Mutating a nanobody against a CspA family cold shock protein

The target is a cold shock protein of the CspA family from Rhodobacterales, possibly a single domain of it.

Target sequence: MLGLVLWFNPEARVGMIWCDDQGPLAFLAPEVDLPHGREALDCGDQITFSVEMRDDVRYVRDVLSVTSAMGATDPREILAGYHSTREAESHLSIVA

Starting nanobody, numbered sequentially along the chain: QVQLVESGGGLVQAGGSLRLSCAASGYTDSIVYMGWFRQAPGKEREGVAAMSLEKGLKLYADSVKGRFTISRDKGKNTVYLQMDSLKPEDTATYYCAAGTLSSRGTLSQHWGQGTQVTVSS

Predicted structure:
């Protein structure tokens, strides 16, 4: 699933993800590891992720890739061969 | 506790415009995002637009991009949804949502009661 980071707090390591299926927001809990040793997300970052439902709340299960809102992709993610740069445009948009 | 009150819904002809408002009250300093969701009869609730209050990032569903604009009043925790070029497909109950982060790091989501928007052809 694709999504955009709506909001993220780096101290608490919690965030909310706007999902491309237009369904419930996905909660990113502190225990979820970010790929390639990444420690934080920024508003507007695009993520590829899996979800699960817990007590009627959608949660992020695994984060597979992160693309920066400024368009830069982490070189480690490119080397891992997992990167999606064009598909976010079909369902989500950012207006600064 | 945070309370959300929506207003501005109504009946409008296709091609028309409406402006929805959502005023937050109570312990509003903990609000980190606000947004709009909608639900048509027989459908699941879907996201329409949202914004981060700290950084001002705005997100839209593709079906409303270029027609709807989310904005806020900086002096109040009030967000607006300007809906232009309305289509019958936009007919739904529109819900305001807000997310709050406690000092202990607990994220909670709050909903308004909803306001009806009906777009006739």
């Amino acid at each position: 699933m694709l999504g955009l980071v709506l909001w993220f707090n780096p101290e608490a390591r919690v965030g909310m993800i706007w999902c491309d299926d237009q369904g419930p927001l996905a909660f990113l809990a502190p225990e979820v590891d970010l790929p390639h040793g990444r420690e934080a997300l920024d508003c507007g970052d695009q993520i590829t992720f899996s979800v699960e439902m817990r007590d009627d709340v959608r949660y992020v299960r695994d984060v597979l890739s992160v693309t920066s809102a400024m368009g830069a992709t982490d070189p480690r993610e490119i080397l891992a061969g997992y990167h999606s740069t064009r598909e976010a445009e079909s369902h989500l948009s950012i207006v600064a | 506790q945070v309370q959300l009150v929506e207003s501005g819904g109504g009946l409008v002809q296709a091609g028309g415009s409406l402006r929805l408002s959502c005023a937050a009250s109570g312990y509003t300093d903990s609000i980190v995002y606000m947004g709009w969701f909608r639900q048509a009869p027989g459908k699941e609730r879907e996201g329409v637009a949202a914004m981060s209050l700290e950084k001002g990032l705005k997100l839209y569903a593709d079906s409303v991009k270029g027609r709807f604009t989310i904005s806020r009043d900086k002096g109040k925790n009030t967000v607006y949804l300007q809906m232009d070029s309305l289509k019958p497909e936009d007919t739904a109950t529109y819900y305001c949502a807000a997310g709050t982060l406690s000092s202990r790091g607990t994220l909670s989501q709050h909903w308004g009661q909803g306001t009806q928007v009906t777009v006739s052809s």

Every structure and outcome here is a computed prediction, and none comes from an assay.

1. The first variant combines A50K and L107D. Ala50, in the binder's CDR2, sits against the target's Leu6 and Trp18, while Leu107, in CDR3, lies on the target's Trp7, Met16 and Phe27. My guess from the prediction is that the pair weakens binding. No reliable pose emerges. Both mutations bring charge to greasy surfaces, where shedding water is probably costly, but I can't apportion the blame. The starting design remains the current lead.

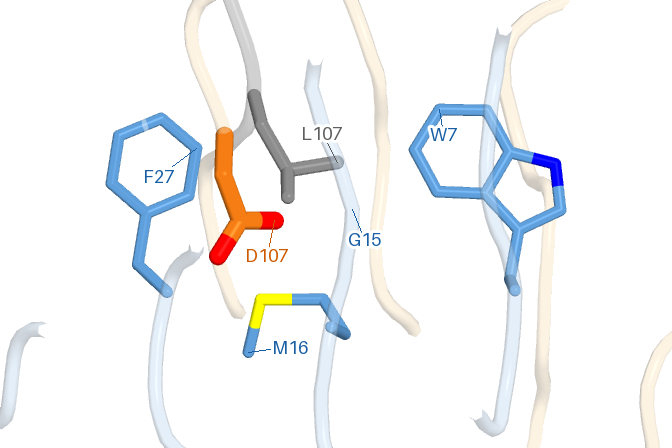
L107D overlaid on the earlier pose, with the old side chain in gray, the new one in orange and the target's Trp7, Met16 and Phe27 in blue. Dashes in these pictures mark polar contacts in a single prediction; only those that persist from model to model count as bonds in the text.

2. Next come K58V in CDR2 and R104S in CDR3. Lys58 touches the target's Val95 and pairs with it backbone to backbone; Arg104 has no lasting target contact. With both in place, the binder is predicted to roughly match the current lead. Val58 keeps the contact and the hydrogen bond, and Ser104 stays free, so neither positive charge seems essential. The mutations are not kept.

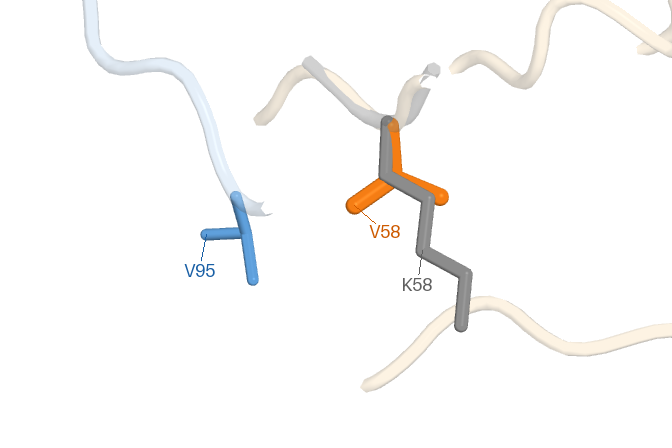
K58V beside the target's Val95.

3. L57I alters a CDR2 leucine that rests on the target's Cys43, Gly44 and Ile94. If I had to sum up its predicted effect in a word, it'd be worse. The complex can no longer be placed with confidence. Isoleucine is just as hydrophobic but branches closer to the backbone, so I suspect this site is particular about shape. Leu57 stays.

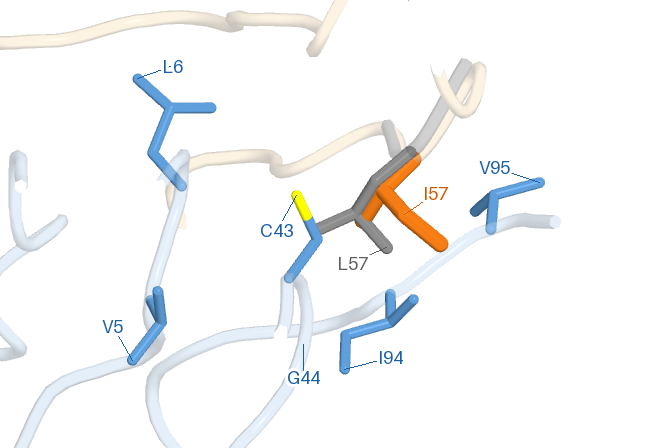
L57I with the target's Cys43, Gly44 and Ile94.

4. M51D and L59E both fall in CDR2. Met51 only grazes the target's Leu6, whereas Leu59 nestles among the target's Leu4, Leu6, Trp18 and Ile94. The modelled interface after these mutations is plausibly less stable, and they are dropped. There is no dependable pose to inspect. A carboxylate should suit that hydrophobic cluster poorly, though Asp51 could also be disturbing the nanobody's own packing.

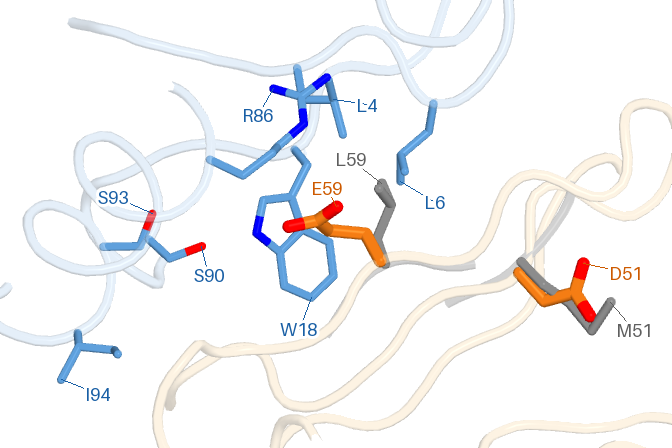
L59E and M51D, with the target's Leu4, Leu6, Trp18 and Ile94.

5. This variant pairs A50M with L107T, replacing the alanine against the target's Leu6 and Trp18 and the leucine on its Trp7, Met16 and Phe27. Its predicted affinity increases, and it becomes the current lead. Met50 has the same partners as alanine and may fill the space between them more fully. Thr107 holds on to Trp7 and Phe27 but lets go of Met16. This comparison alone can't say which mutation helps.

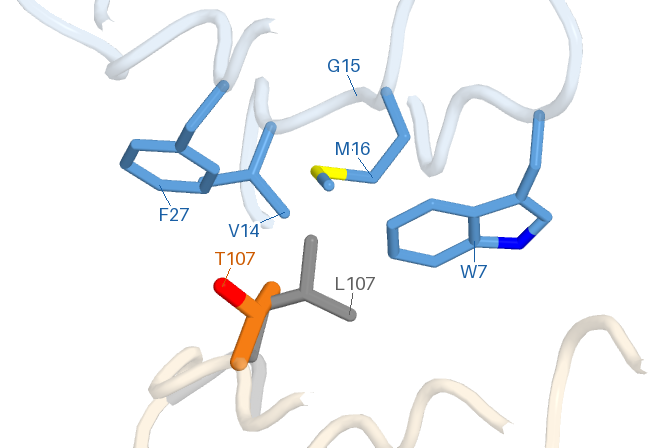
L107T with the target's Trp7, Met16 and Phe27.

6. Y33V changes the CDR1 tyrosine that lies across the target's Leu6, Met16 and Leu25. I expect from the model that it weakens binding greatly. Val33 keeps Met16 and picks up Trp7, but gives up both leucines. Elsewhere, the binder's Val32, Leu101 and Gln109 gain the target's Met16, Val14 and Phe27 respectively, while its Leu57 loses Gly44 and its Ala61 loses Gln22. The interface seems to resettle around the missing ring without making up for it. Tyr33 stays.

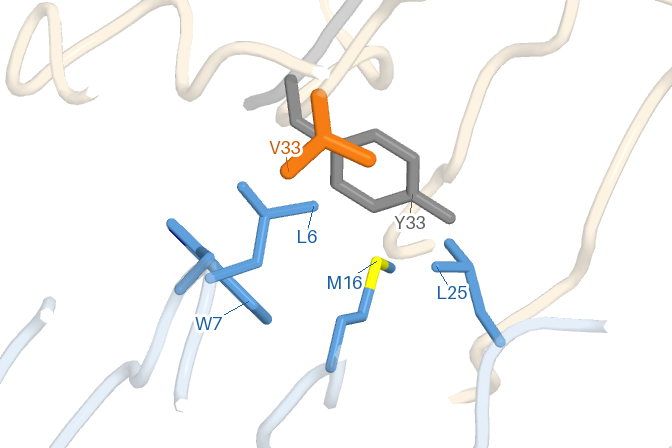
Y33V with the target's Leu6, Trp7, Met16 and Leu25.

7. S52K replaces a small CDR2 residue that sits against the target's Leu6. With it in place, the binder is predicted to underperform the current lead by a wide margin, and it is set aside. The prediction settles on no convincing pose. A long, charged side chain probably finds too little room this close to the target.

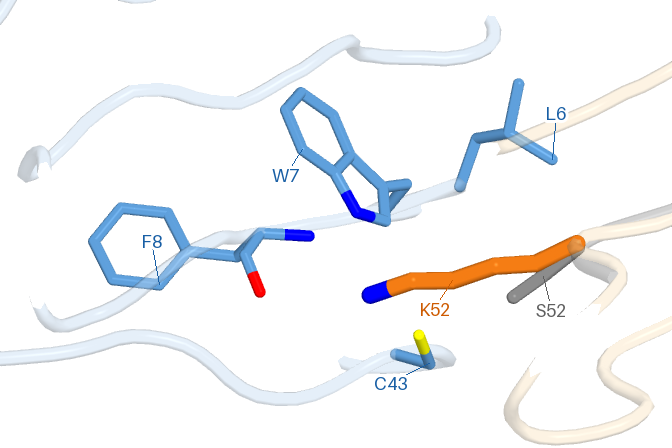
S52K overlaid on the earlier pose, near the target's Leu6, Trp7 and Cys43.

8. K55L swaps out the CDR2 lysine that leans on the target's Cys43. In brief, the predicted effect is much worse, so Lys55 stays. No trustworthy pose is found. Leucine might seem a natural neighbor for cysteine, and the lysine's contact doesn't explain the loss; its flexibility or water-friendly tip may matter.

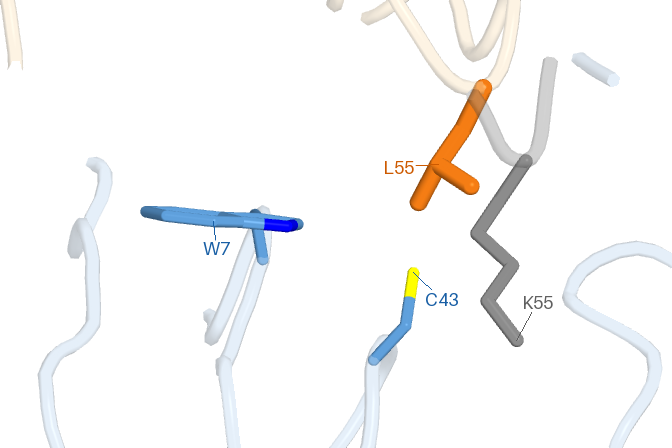
K55L with the target's Trp7 and Cys43.

9. T107V changes the CDR3 threonine that touches the target's Trp7 and Phe27. The modelled interface afterwards is plausibly more stable, and this variant takes over as the current lead. Val107 keeps both aromatic partners and adds the target's Val14. Valine has nearly the same shape as threonine, with a methyl for the hydroxyl, so the gain likely comes from a better match to a nonpolar patch.

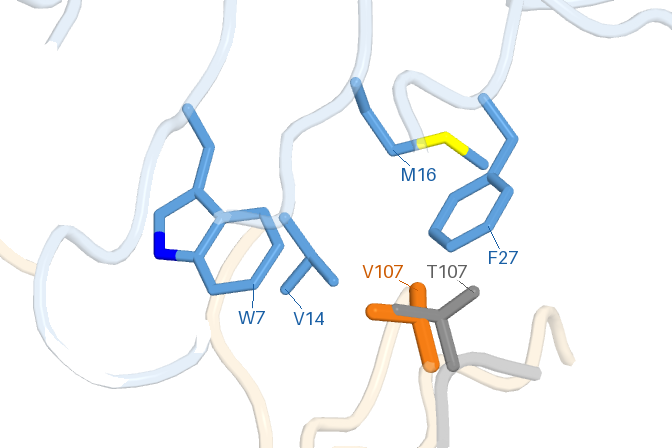
T107V with the target's Trp7, Val14, Met16 and Phe27.

10. K55G removes the lysine side chain that meets the target's Cys43. The variant's computed affinity decreases, and it is not kept. Gly55 loses Cys43 and merely brushes the target's Glu89. Glycine may also loosen the loop. Since leucine fares poorly too, lysine seems to offer something that neither a greasy side chain nor a bare backbone supplies.

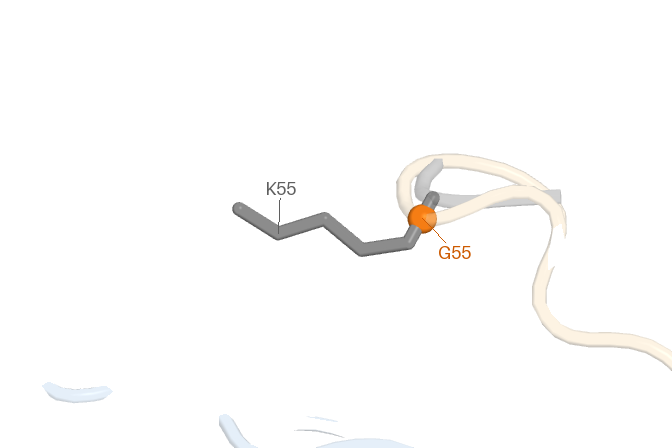
K55G, with the previous binder overlaid on the new pose and no target residue near enough to draw.

11. K55W comes together with L59Q, changing the binder's contact with the target's Cys43 and its leucine among the target's Leu4, Leu6, Trp18 and Ile94. My reading of the prediction is that they weaken binding severely. No pose is credible. A bulky ring at 55 or a polar amide in the hydrophobic cluster could each be responsible, and neither is carried forward.

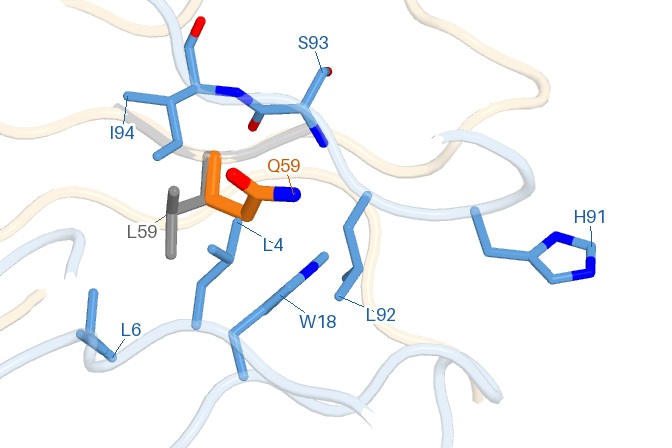
L59Q overlaid on the earlier pose, with the target's Leu4, Leu6, Trp18 and Ile94.

12. L57P and L59F change neighboring CDR2 leucines. In the current lead, Leu57 touches the target's Leu6, Cys43 and Gly44, and Leu59 its Leu4, Leu6, Trp18 and Ile94. With these in place, the binder is predicted to fall far short of the current lead. Phe59 keeps the old partners and extends to Cys43 and Gly44, Pro57 meets Cys43 and Ile94, and the binder's Lys55 comes off Cys43. The ring may crowd its neighbors, or proline may distort the backbone. Both leucines stay.

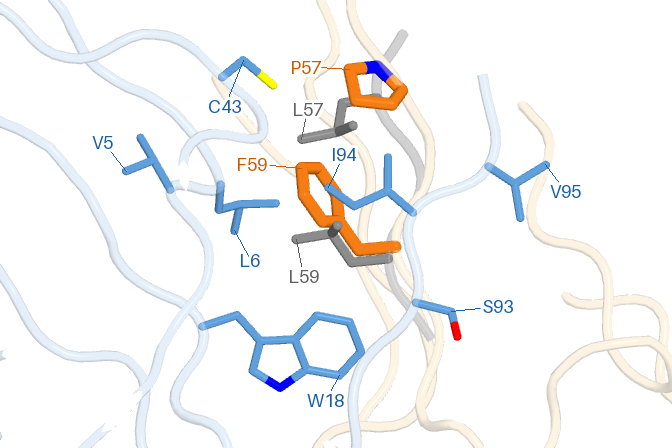
L59F and L57P with the target's Leu6, Trp18, Cys43 and Ile94.

13. S52N replaces the CDR2 serine, which now only skims the target's Leu6 and Cys43. In a word, the predicted effect is better, and this becomes the current lead. Asn52 hydrogen bonds to the backbone of Leu6. The binder's Glu54 also gains a hydrogen bond to the target's Trp7, and its Leu57 regains the target's Ile94. Asparagine seems long enough to reach the backbone, yet compact enough to fit where lysine apparently does not.

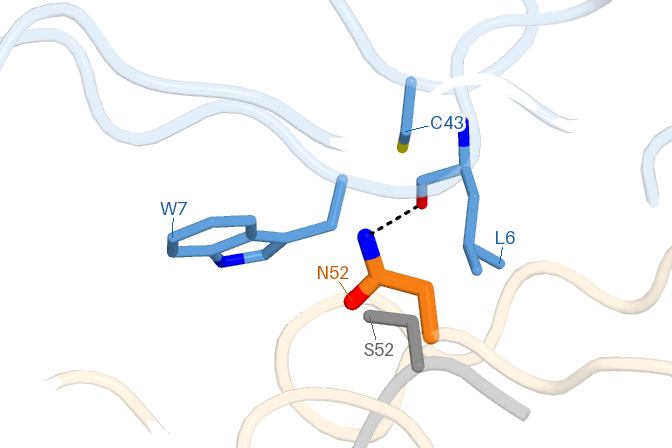
S52N with the target's Leu6, Trp7 and Cys43.

14. T106I changes a CDR3 residue with no persistent target contact. The modelled interface is plausibly about as stable as before. Ile106 doesn't engage the target either, so the added hydrophobic surface presumably has nothing to work on. The current lead keeps Thr106.

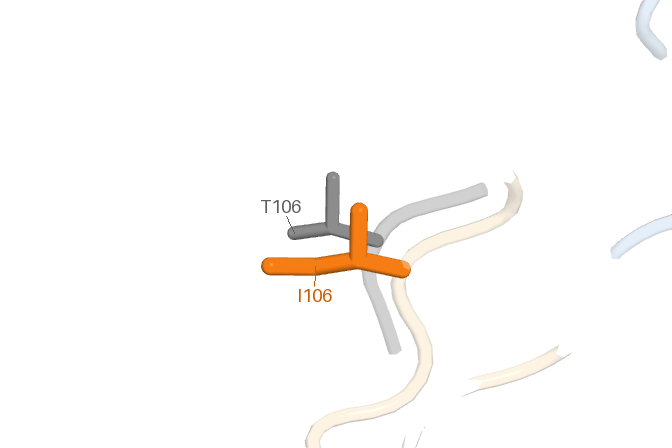
T106I, with no target residue near enough to draw.

15. L57V and L59Y replace the leucine on the target's Cys43, Gly44 and Ile94 and the one among its Leu4, Leu6, Trp18 and Ile94. The variant's predicted affinity drops sharply, and it is discarded. Tyr59 keeps the old partners, adds Val5 and Gly44, and hydrogen bonds to the target backbone at Val5, Leu6 and Gly44. Val57 retains only Cys43. The tyrosine's rich contacts don't explain the result. Valine branches early, as isoleucine does, and may be the problem, but the mutations aren't separated.

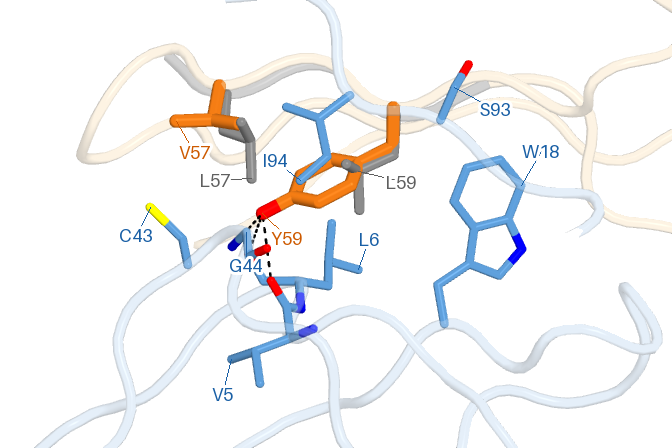
L59Y and L57V with the target's Val5, Leu6, Trp18, Cys43 and Gly44.

16. M50A restores the original alanine where methionine lies against the target's Leu6 and Trp18. Going by the model, my guess is that it weakens binding. Ala50 touches the same residues, but the binder's Glu54 loses its hydrogen bond to the target's Trp7, while Tyr33 moves into contact with that ring. This isolates a benefit of Met50 in the current lead, probably from fuller packing, and the methionine stays.

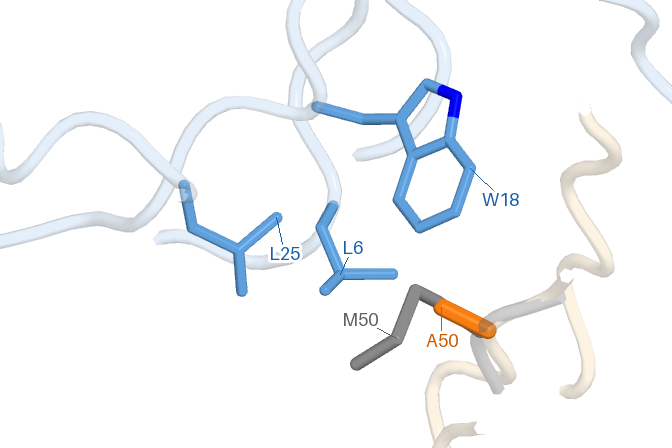
M50A with the target's Leu6, Trp18 and Leu25.

17. Q109M changes a CDR3 glutamine in glancing contact with the target's Met16 and Leu25. With it in place, the binder is predicted to underperform the current lead badly. Met109 settles onto Leu25, but hydrogen bonds are lost between the binder's Gly47 backbone and the target's Gln22, and between the binder's Glu54 and the target's Trp7. The firmer local contact may pull the binder out of position. Gln109 stays.

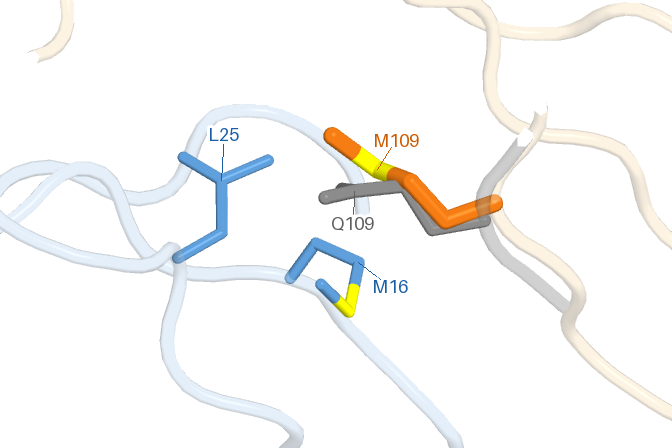
Q109M with the target's Met16 and Leu25.

18. K58P replaces the CDR2 residue whose backbone hydrogen bonds to that of the target's Val95. The short verdict from the prediction is far worse. Pro58 touches Val95, but the hydrogen bond is gone. The binder's Lys55 loses the target's Cys43 and its Ala61 loses Gln22, although Asn52 gains Cys43. Proline has no amide hydrogen to donate, and valine was tolerated here, so the backbone is probably what counts. Lys58 stays.

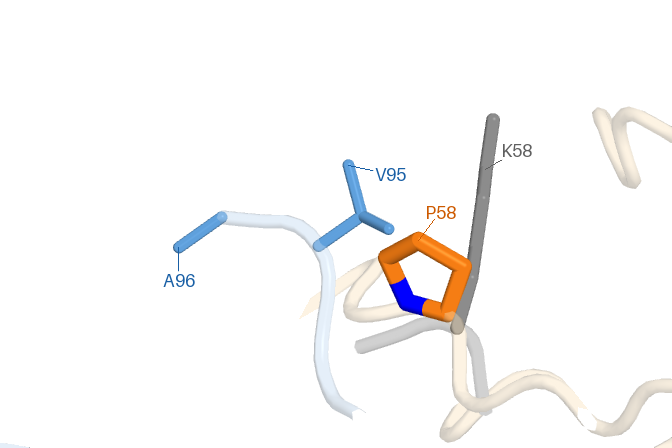
K58P with the target's Val95 and Ala96.

The best design overall is variant 13, which carries A50M, S52N and L107V relative to the start. It is predicted to bind far better than the starting nanobody, with a confidently modelled interface.

Final sequence: QVQLVESGGGLVQAGGSLRLSCAASGYTDSIVYMGWFRQAPGKEREGVAMMNLEKGLKLYADSVKGRFTISRDKGKNTVYLQMDSLKPEDTATYYCAAGTLSSRGTVSQHWGQGTQVTVSS

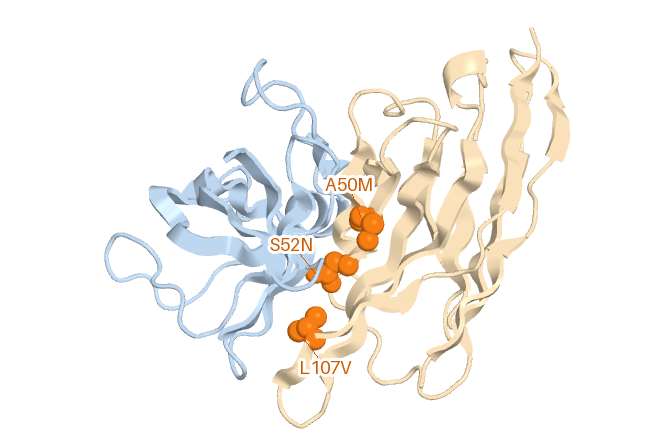
The final complex, with the target in pale blue, the binder in pale orange and the side chains that differ from the start as orange spheres.

For this target, the predictions favor well-fitted hydrophobic side chains on two adjoining patches. Around the target's Leu6 and Trp18, they favor methionine at binder position 50 and leucine at 59, with Leu57 alongside on the target's Cys43, Gly44 and Ile94. On the target's Trp7, Val14, Met16 and Phe27, they favor a compact nonpolar residue such as valine at 107. The binder's Tyr33 spans the two patches and is best left large.

The favored polar features are a short amide at binder position 52 for the target's Leu6 backbone, Glu54 within reach of the target's Trp7, and a backbone at 58 free to pair with the target's Val95. Lys55 and Gln109 are worth keeping, while 104 and 106 appear permissive. The predictions argue against charge in the hydrophobic patches, lysine at 52, early branching at 57 and proline at 58. Aromatic rings at 59 also fare poorly despite their extra contacts, though they were only tried alongside mutations at 57.